# A helical minibinder against elongation factor 1-beta

The starting design was an 87-residue, three-helix minibinder that laid its first two helices against strands and loops of its target, elongation factor 1-beta. All structures and effects described here were predicted by a model, and none was verified by measurement.

Target sequence: MAKVVVTIKIMPESPEINLSDIETETKAKIQDFSQNSEMKTEEEPIAFGLKALKIIFVMDENKGSTDALEESIKNIAGVNSVEVVDVRRAIG

Starting binder sequence: SLARVARIAERLIEAFREGRQVADDDARGELAPEYRTPRARARAREGYKTLADMIRIHLRKNGRLLTPEHRAKLEFGYRVLRRIIAQ

Modelled complex:
Amino acid sequence: MAKVVVTIKIMPESPEINLSDIETETKAKIQDFSQNSEMKTEEEPIAFGLKALKIIFVMDENKGSTDALEESIKNIAGVNSVEVVDVRRAIG
Amino acid sequence: SLARVARIAERLIEAFREGRQVADDDARGELAPEYRTPRARARAREGYKTLADMIRIHLRKNGRLLTPEHRAKLEFGYRVLRRIIAQ
Repeated sequence: MAKVVVTIKIMPESPEINLSDIETETKAKIQDFSQNSEMKTEEEPIAFGLKALKIIFVMDENKGSTDALEESIKNIAGVNSVEVVDVRRAIG
Repeated sequence: SLARVARIAERLIEAFREGRQVADDDARGELAPEYRTPRARARAREGYKTLADMIRIHLRKNGRLLTPEHRAKLEFGYRVLRRIIAQ
């Protein structure tokens, strides 16, 4: 066993921000971090025109903390916040 | 830029007005059908919390770039949202 599945939730600065641009930049940062291109993304509607971007990706457990990745994503134009909302180990 | 900061403020104020209307309608027993289901109510509560966080962070990061009018509206909106969340 060496893999974990991570779900992050990204909130834009306002309802009008283009989540597609944020998604593109985020995927590039995740791929650089995890060395893995396998990702699942979706936009999650909330309320009052607010939406979040959720991304599920896989990384080696030995990569350690995602703190640096989260800071890198938080610095993307239009990103208000980044939160890891789920981490699951891929154990047989 | 100043234009971007102002546009974000305006969009947050608009979202606040929509959220406040939902809360007001709820208080009067006049909640619109799309907001009456348990799932929709849970999403509305999440929306209030999310919007309060967006406003708080925008004020913290960009407050000195806001006009006095935008700052006052965002600060008022934040206080109202906190009261709604506490209910």

On the binder's helix 1, R4, R7 and R11 formed salt bridges with an acidic target loop carrying E13 and E16. Binder residues E18, V22 and Y48 gathered around the target's F48, in another loop. Along helix 2, E46 paired with target K9, T50 lay against target M11 and L50, M54 against target P12 and L50, and I57 against target N80.

## Around the target's F48 loop, and the binder's periphery

The first step was D24E, at a helix 1 aspartate that had no lasting contact with the target. The variant was a better predicted binder and became the parent sequence. The glutamate made no stable contact either, and binder M54 came away from target P12, so the contacts did not explain the gain.

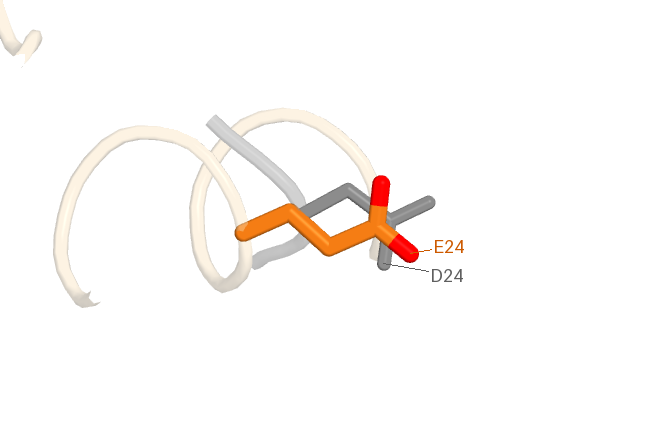
The binder's D24E mutation, with the old side chain in gray and the new in orange; target residues, blue in these close-ups, are here too distant to be drawn. In every panel, a dashed line is a polar contact in that particular model; a bond that most other predictions lack is treated as absent in the text.

Next came G47L, at a helix 2 glycine that just brushed the target's I46, A47, F48 and L50. The mutation was predicted to be severely damaging and was dropped. The model could no longer place the binder with confidence. Having no side chain, glycine lets a helix approach another surface closely, and there was probably no room for leucine.

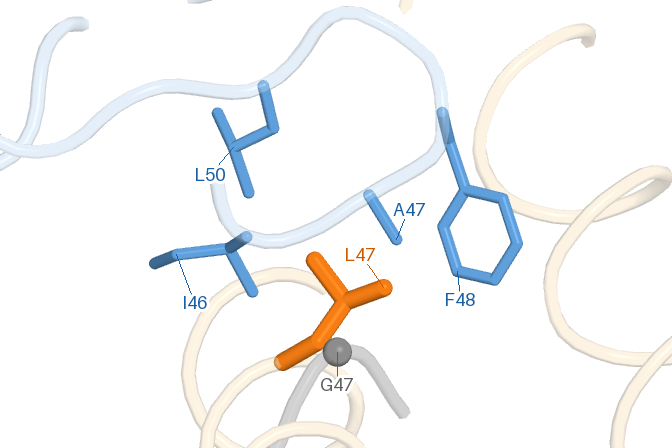
G47L in the binder, with target I46, A47, F48 and L50.

G47M put methionine in place of the same glycine, beside the same target loop. This variant was also far less likely to bind, by the model, and the parent sequence stood. No reliable complex emerged, suggesting that even a flexible, unbranched chain of this size could not fit.

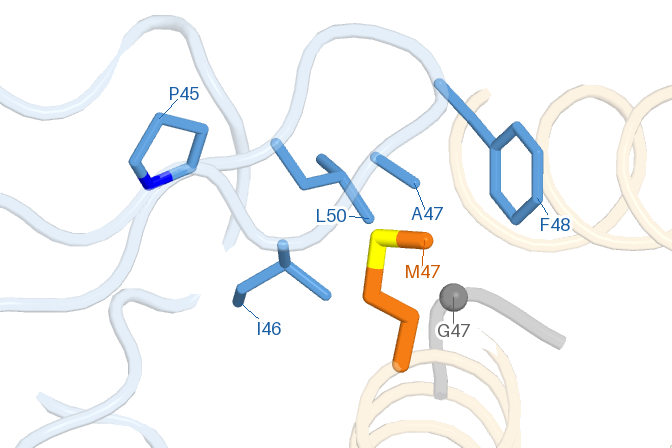
G47M in the binder, beside target P45, I46, A47, F48 and L50.

R83E reversed the charge of a helix 3 arginine that did not engage the target. It made little difference by the score and was not kept. The glutamate also stayed out of the interface, presumably why the charge mattered so little.

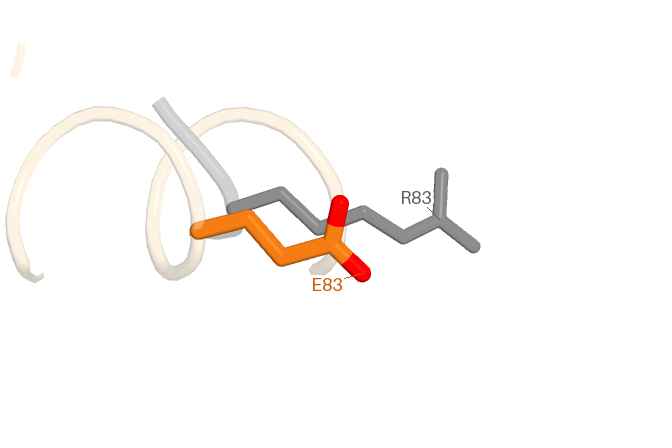
The binder's R83E mutation, with no target residue near enough to show.

Y35W changed a tyrosine in the loop between the binder's first two helices, where it had no persistent hold on the target. The mutation was predicted to be advantageous and was carried forward. Tryptophan settled against target A47 and F48, its larger ring probably reaching a nonpolar patch that tyrosine had not covered. Elsewhere, binder M54 regained target P12, while binder I8 and I57 lost their packing against target S14 and N80, respectively.

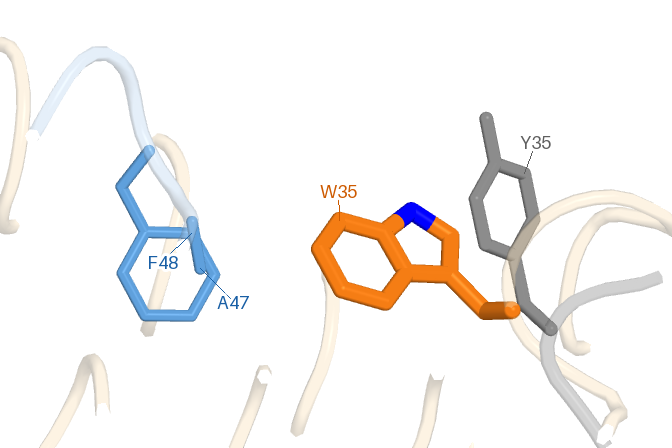
Y35W with target A47 and F48, the old binder laid onto the new pose.

With the tryptophan in place, G47L was tried again, the binder's glycine still grazing target I46, A47, F48 and L50. The result was a far poorer predicted binder and was set aside. Again there was no trustworthy placement, so the added loop contact had apparently not made room for leucine.

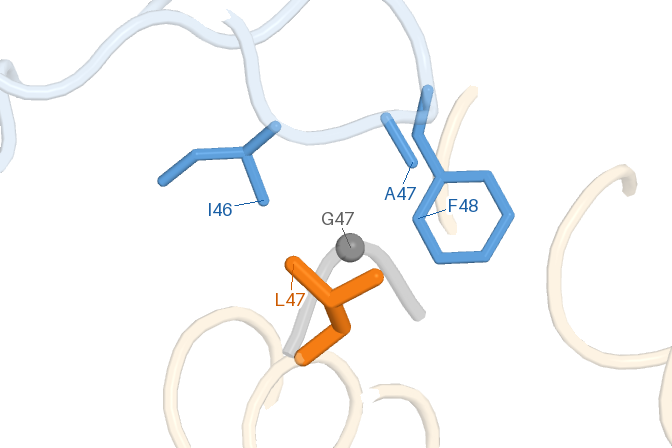
G47L in the binder carrying W35, with target I46, A47 and F48.

## Helix 2 and its neighbours, from target L50 to the acidic loop

L51A shortened a helix 2 leucine that rested on the target's L50. The variant was superior by the score and became the parent sequence. Alanine only grazed target L50, and binder M54 lost its contact with that residue, but binder A15 on helix 1 now packed against it. Removing bulk may have let the target's leucine settle more comfortably between the helices.

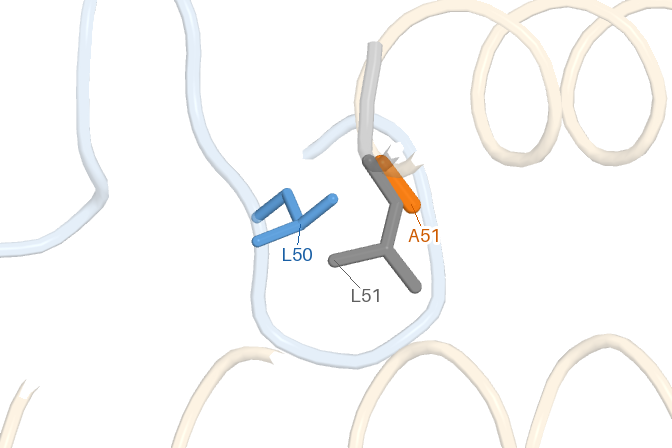
L51A in the binder, next to target L50.

G47N introduced a polar amide where the binder's glycine skimmed target I46, A47, F48 and L50. It was expected to hurt badly, and glycine stayed. The model found no convincing arrangement of the complex. Since asparagine fared like the hydrophobic replacements, size seemed a likelier cause than polarity.

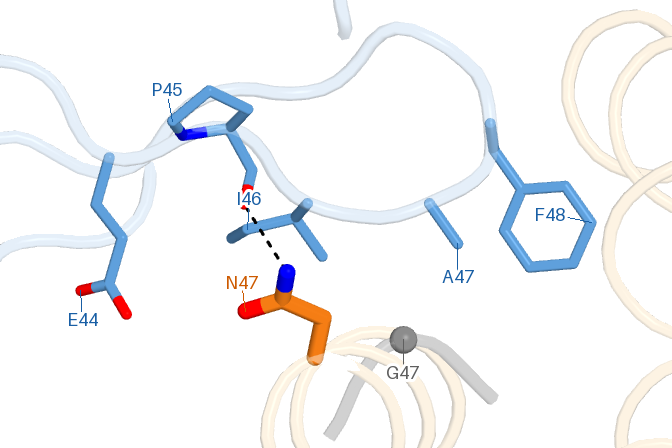
G47N in the binder, with target E44, P45, I46, A47 and F48.

Farther along helix 2, M54T replaced a methionine lying across target P12, E13, S14 and P15. By the model, the variant was much less likely to bind, and it was discarded. It had no dependable pose. A short, beta-branched threonine probably could not follow the target loop as methionine did, and it also suits a helix less well.

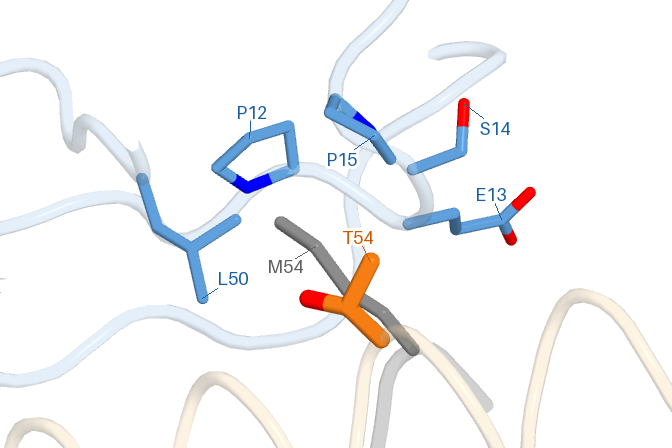
M54T with target P12, E13, S14, P15 and L50, the variant laid onto the earlier design's pose.

A44V enlarged a helix 2 alanine in glancing contact with target A47 and F48. The mutation was predicted to be tolerated, without benefit, and the parent sequence was unchanged. Valine touched the same residues just as lightly, while binder W35 lost its packing on target F48. There seemed to be room here, but little to gain by filling it.

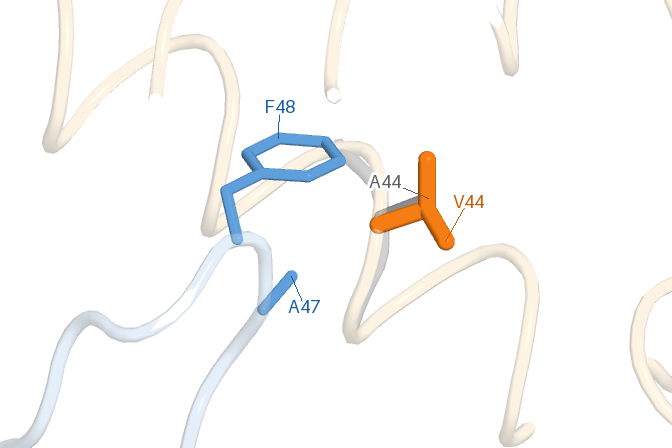
A44V in the binder, near target A47 and F48.

On helix 1, A15W replaced the alanine that now sat against target L50. The variant was far inferior by the score and went no further. No confident placement was obtained, most likely because an indole ring could not fit where a methyl group already met the target.

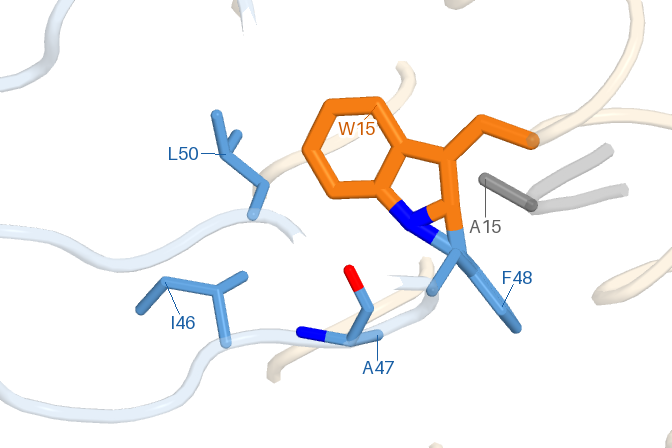
A15W in the binder, with target I46, A47, F48 and L50.

## The flanks of the interface

K61I exchanged a helix 2 lysine, which formed a salt bridge with target E13, for a branched hydrocarbon side chain. This gave a much poorer predicted binder, so lysine was retained. Isoleucine made no lasting contact with the target. Losing a positive charge beside the acidic loop was the likely cost.

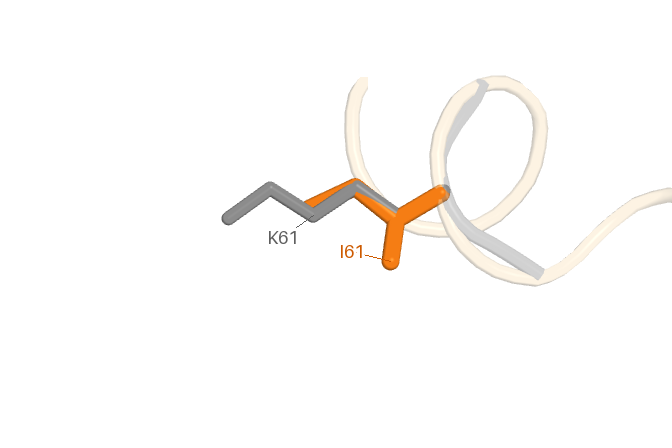
K61I, the old binder laid onto the new pose, with no target residue close enough to draw.

Toward the other end of that helix, R43A removed an arginine that donated a hydrogen bond to the backbone of target I46. The variant was about as likely to bind as the parent sequence, by the model, and was not adopted. Alanine lightly touched target I46 and A47, and binder M54 slipped off target P15. The hydrogen bond may have been worth little because water could take its place.

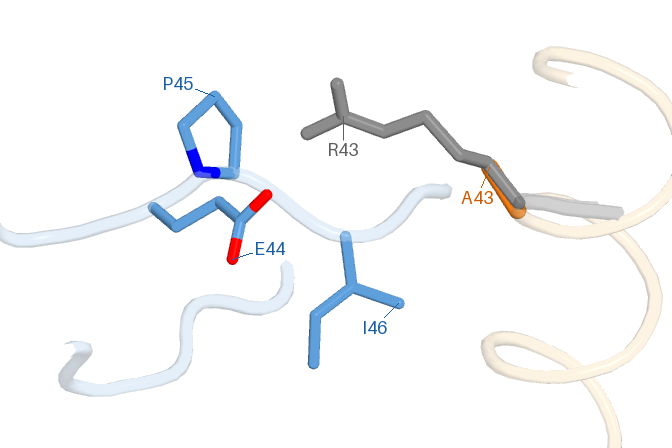
R43A in the binder, beside target E44, P45 and I46.

W35M replaced the binder's loop tryptophan, which lay against target A47 and F48. It was expected neither to help nor to hurt, and tryptophan remained. Methionine had no regular contact with the target, so the ring's packing appeared dispensable, and could not by itself explain the earlier advantage over tyrosine.

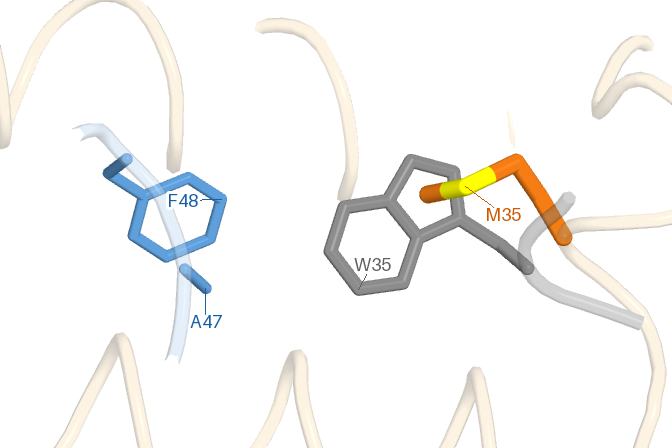
W35M in the binder, with target A47 and F48.

## Target M11 and the loop that follows it

T50A trimmed a helix 2 threonine that pressed on target M11 and L50. The variant was more likely to bind, by the model, and became the parent sequence. Alanine met those residues only faintly, but binder D53 gained a hydrogen bond to target N80. The smaller side chain may have let the helix seat better, and alanine's preference for helices could also have contributed.

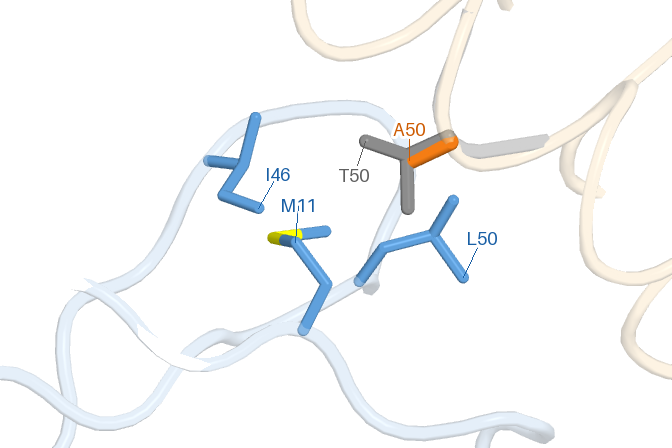
T50A in the binder, with target M11, I46 and L50.

R11M altered a helix 1 arginine that, in this parent sequence, lay on target P15 and hydrogen-bonded to its backbone. The mutation was predicted to be neutral and was left behind. Methionine packed against target P15 and E16, binder R4 took over from R7 in the salt bridge to target E16, and binder D53 lost its bond to target N80. Gains and losses plausibly cancelled.

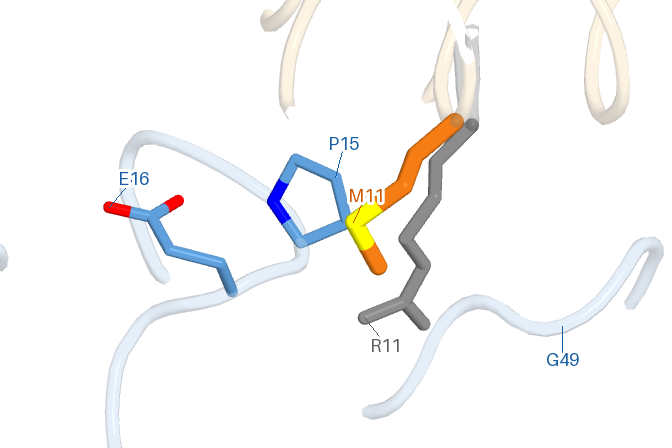
R11M in the binder, near target P15, E16 and G49.

## Helix 3 and the surface facing target F48

F76H changed a helix 3 phenylalanine that had no sustained contact with the target. The variant was level with the parent sequence by the score and was not taken up. Histidine did not engage the target either, consistent with this helix having little direct role at the interface.

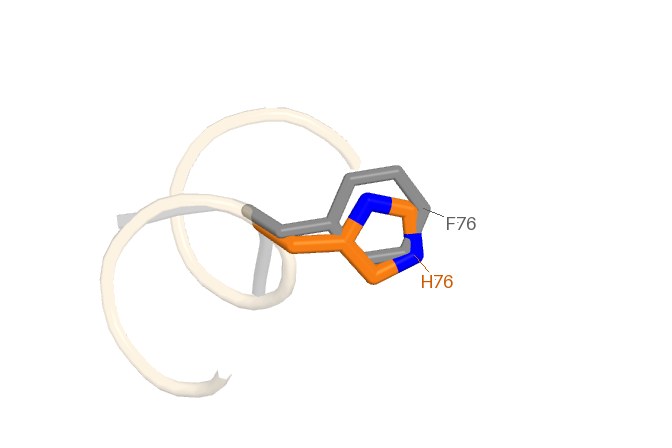
The binder's F76H mutation, with no target residue within drawing distance.

A44I returned to the binder alanine at the fringe of target A47 and F48. It was neither a better nor a poorer predicted binder, and alanine was kept. Like valine, isoleucine only skirted those residues, and binder W35 again lost its packing on target F48. Extra hydrophobic bulk here apparently bought nothing.

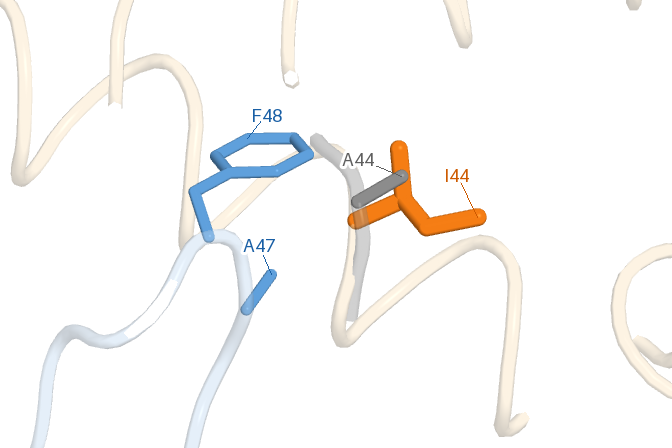
A44I in the binder, beside target A47 and F48.

G47A added a methyl group to the binder glycine that lightly met target I46, A47, F48 and L50. The mutation was predicted to be tolerated, though with no advantage, and was not carried forward. The new alanine nestled against the target's A47 and F48. The gap seemed wide enough for a methyl group but not for the larger side chains tried.

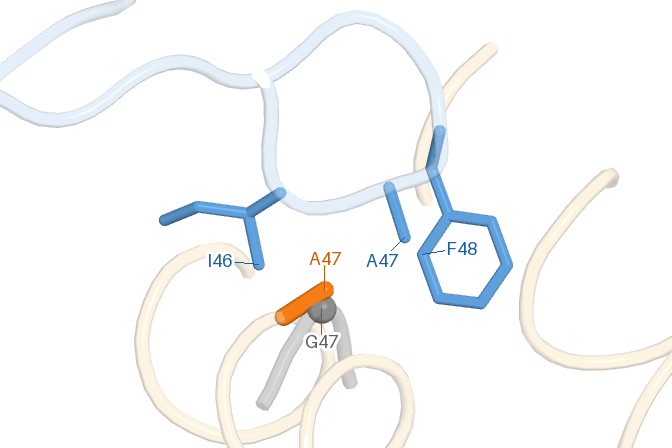
G47A in the binder, with target I46, A47 and F48.

## The interface as a whole

The best design of the series carried D24E, Y35W, L51A and T50A, and was a far better predicted binder than the start, with a confidently modelled interface.

Final binder sequence: SLARVARIAERLIEAFREGRQVAEDDARGELAPEWRTPRARARAREGYKAAADMIRIHLRKNGRLLTPEHRAKLEFGYRVLRRIIAQ

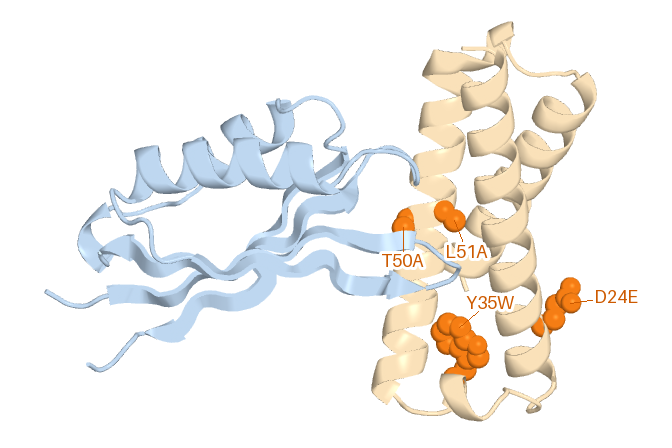
The final complex, with the target in pale blue, the binder in pale orange and the side chains that differ from the start as orange spheres.

The predictions favored small binder residues opposite the target's stretch from I46 to L50: glycine or alanine at binder position 47, and alanine at 15, 50 and 51. Around these, binder E18, V22, W35 and Y48 enclosed target F48. Tryptophan was preferred to tyrosine at binder position 35, although methionine served about as well.

At the target's acidic loop, the model favored a long nonpolar side chain at binder position 54, where methionine spanned target P12 to P15, and a positive charge at 61, facing target E13. Binder R7 paired with target E16, binder E46 with target K9 and binder D53 with target N80, though none was tested by mutation. The binder's arginines at 11 and 43 were each replaceable, and the changes at 44, 76 and 83 offered nothing. What the predictions argued against was a side chain larger than alanine at binder position 47, a bulky ring at 15, a short branched residue at 54, and a hydrophobic replacement for the lysine at 61.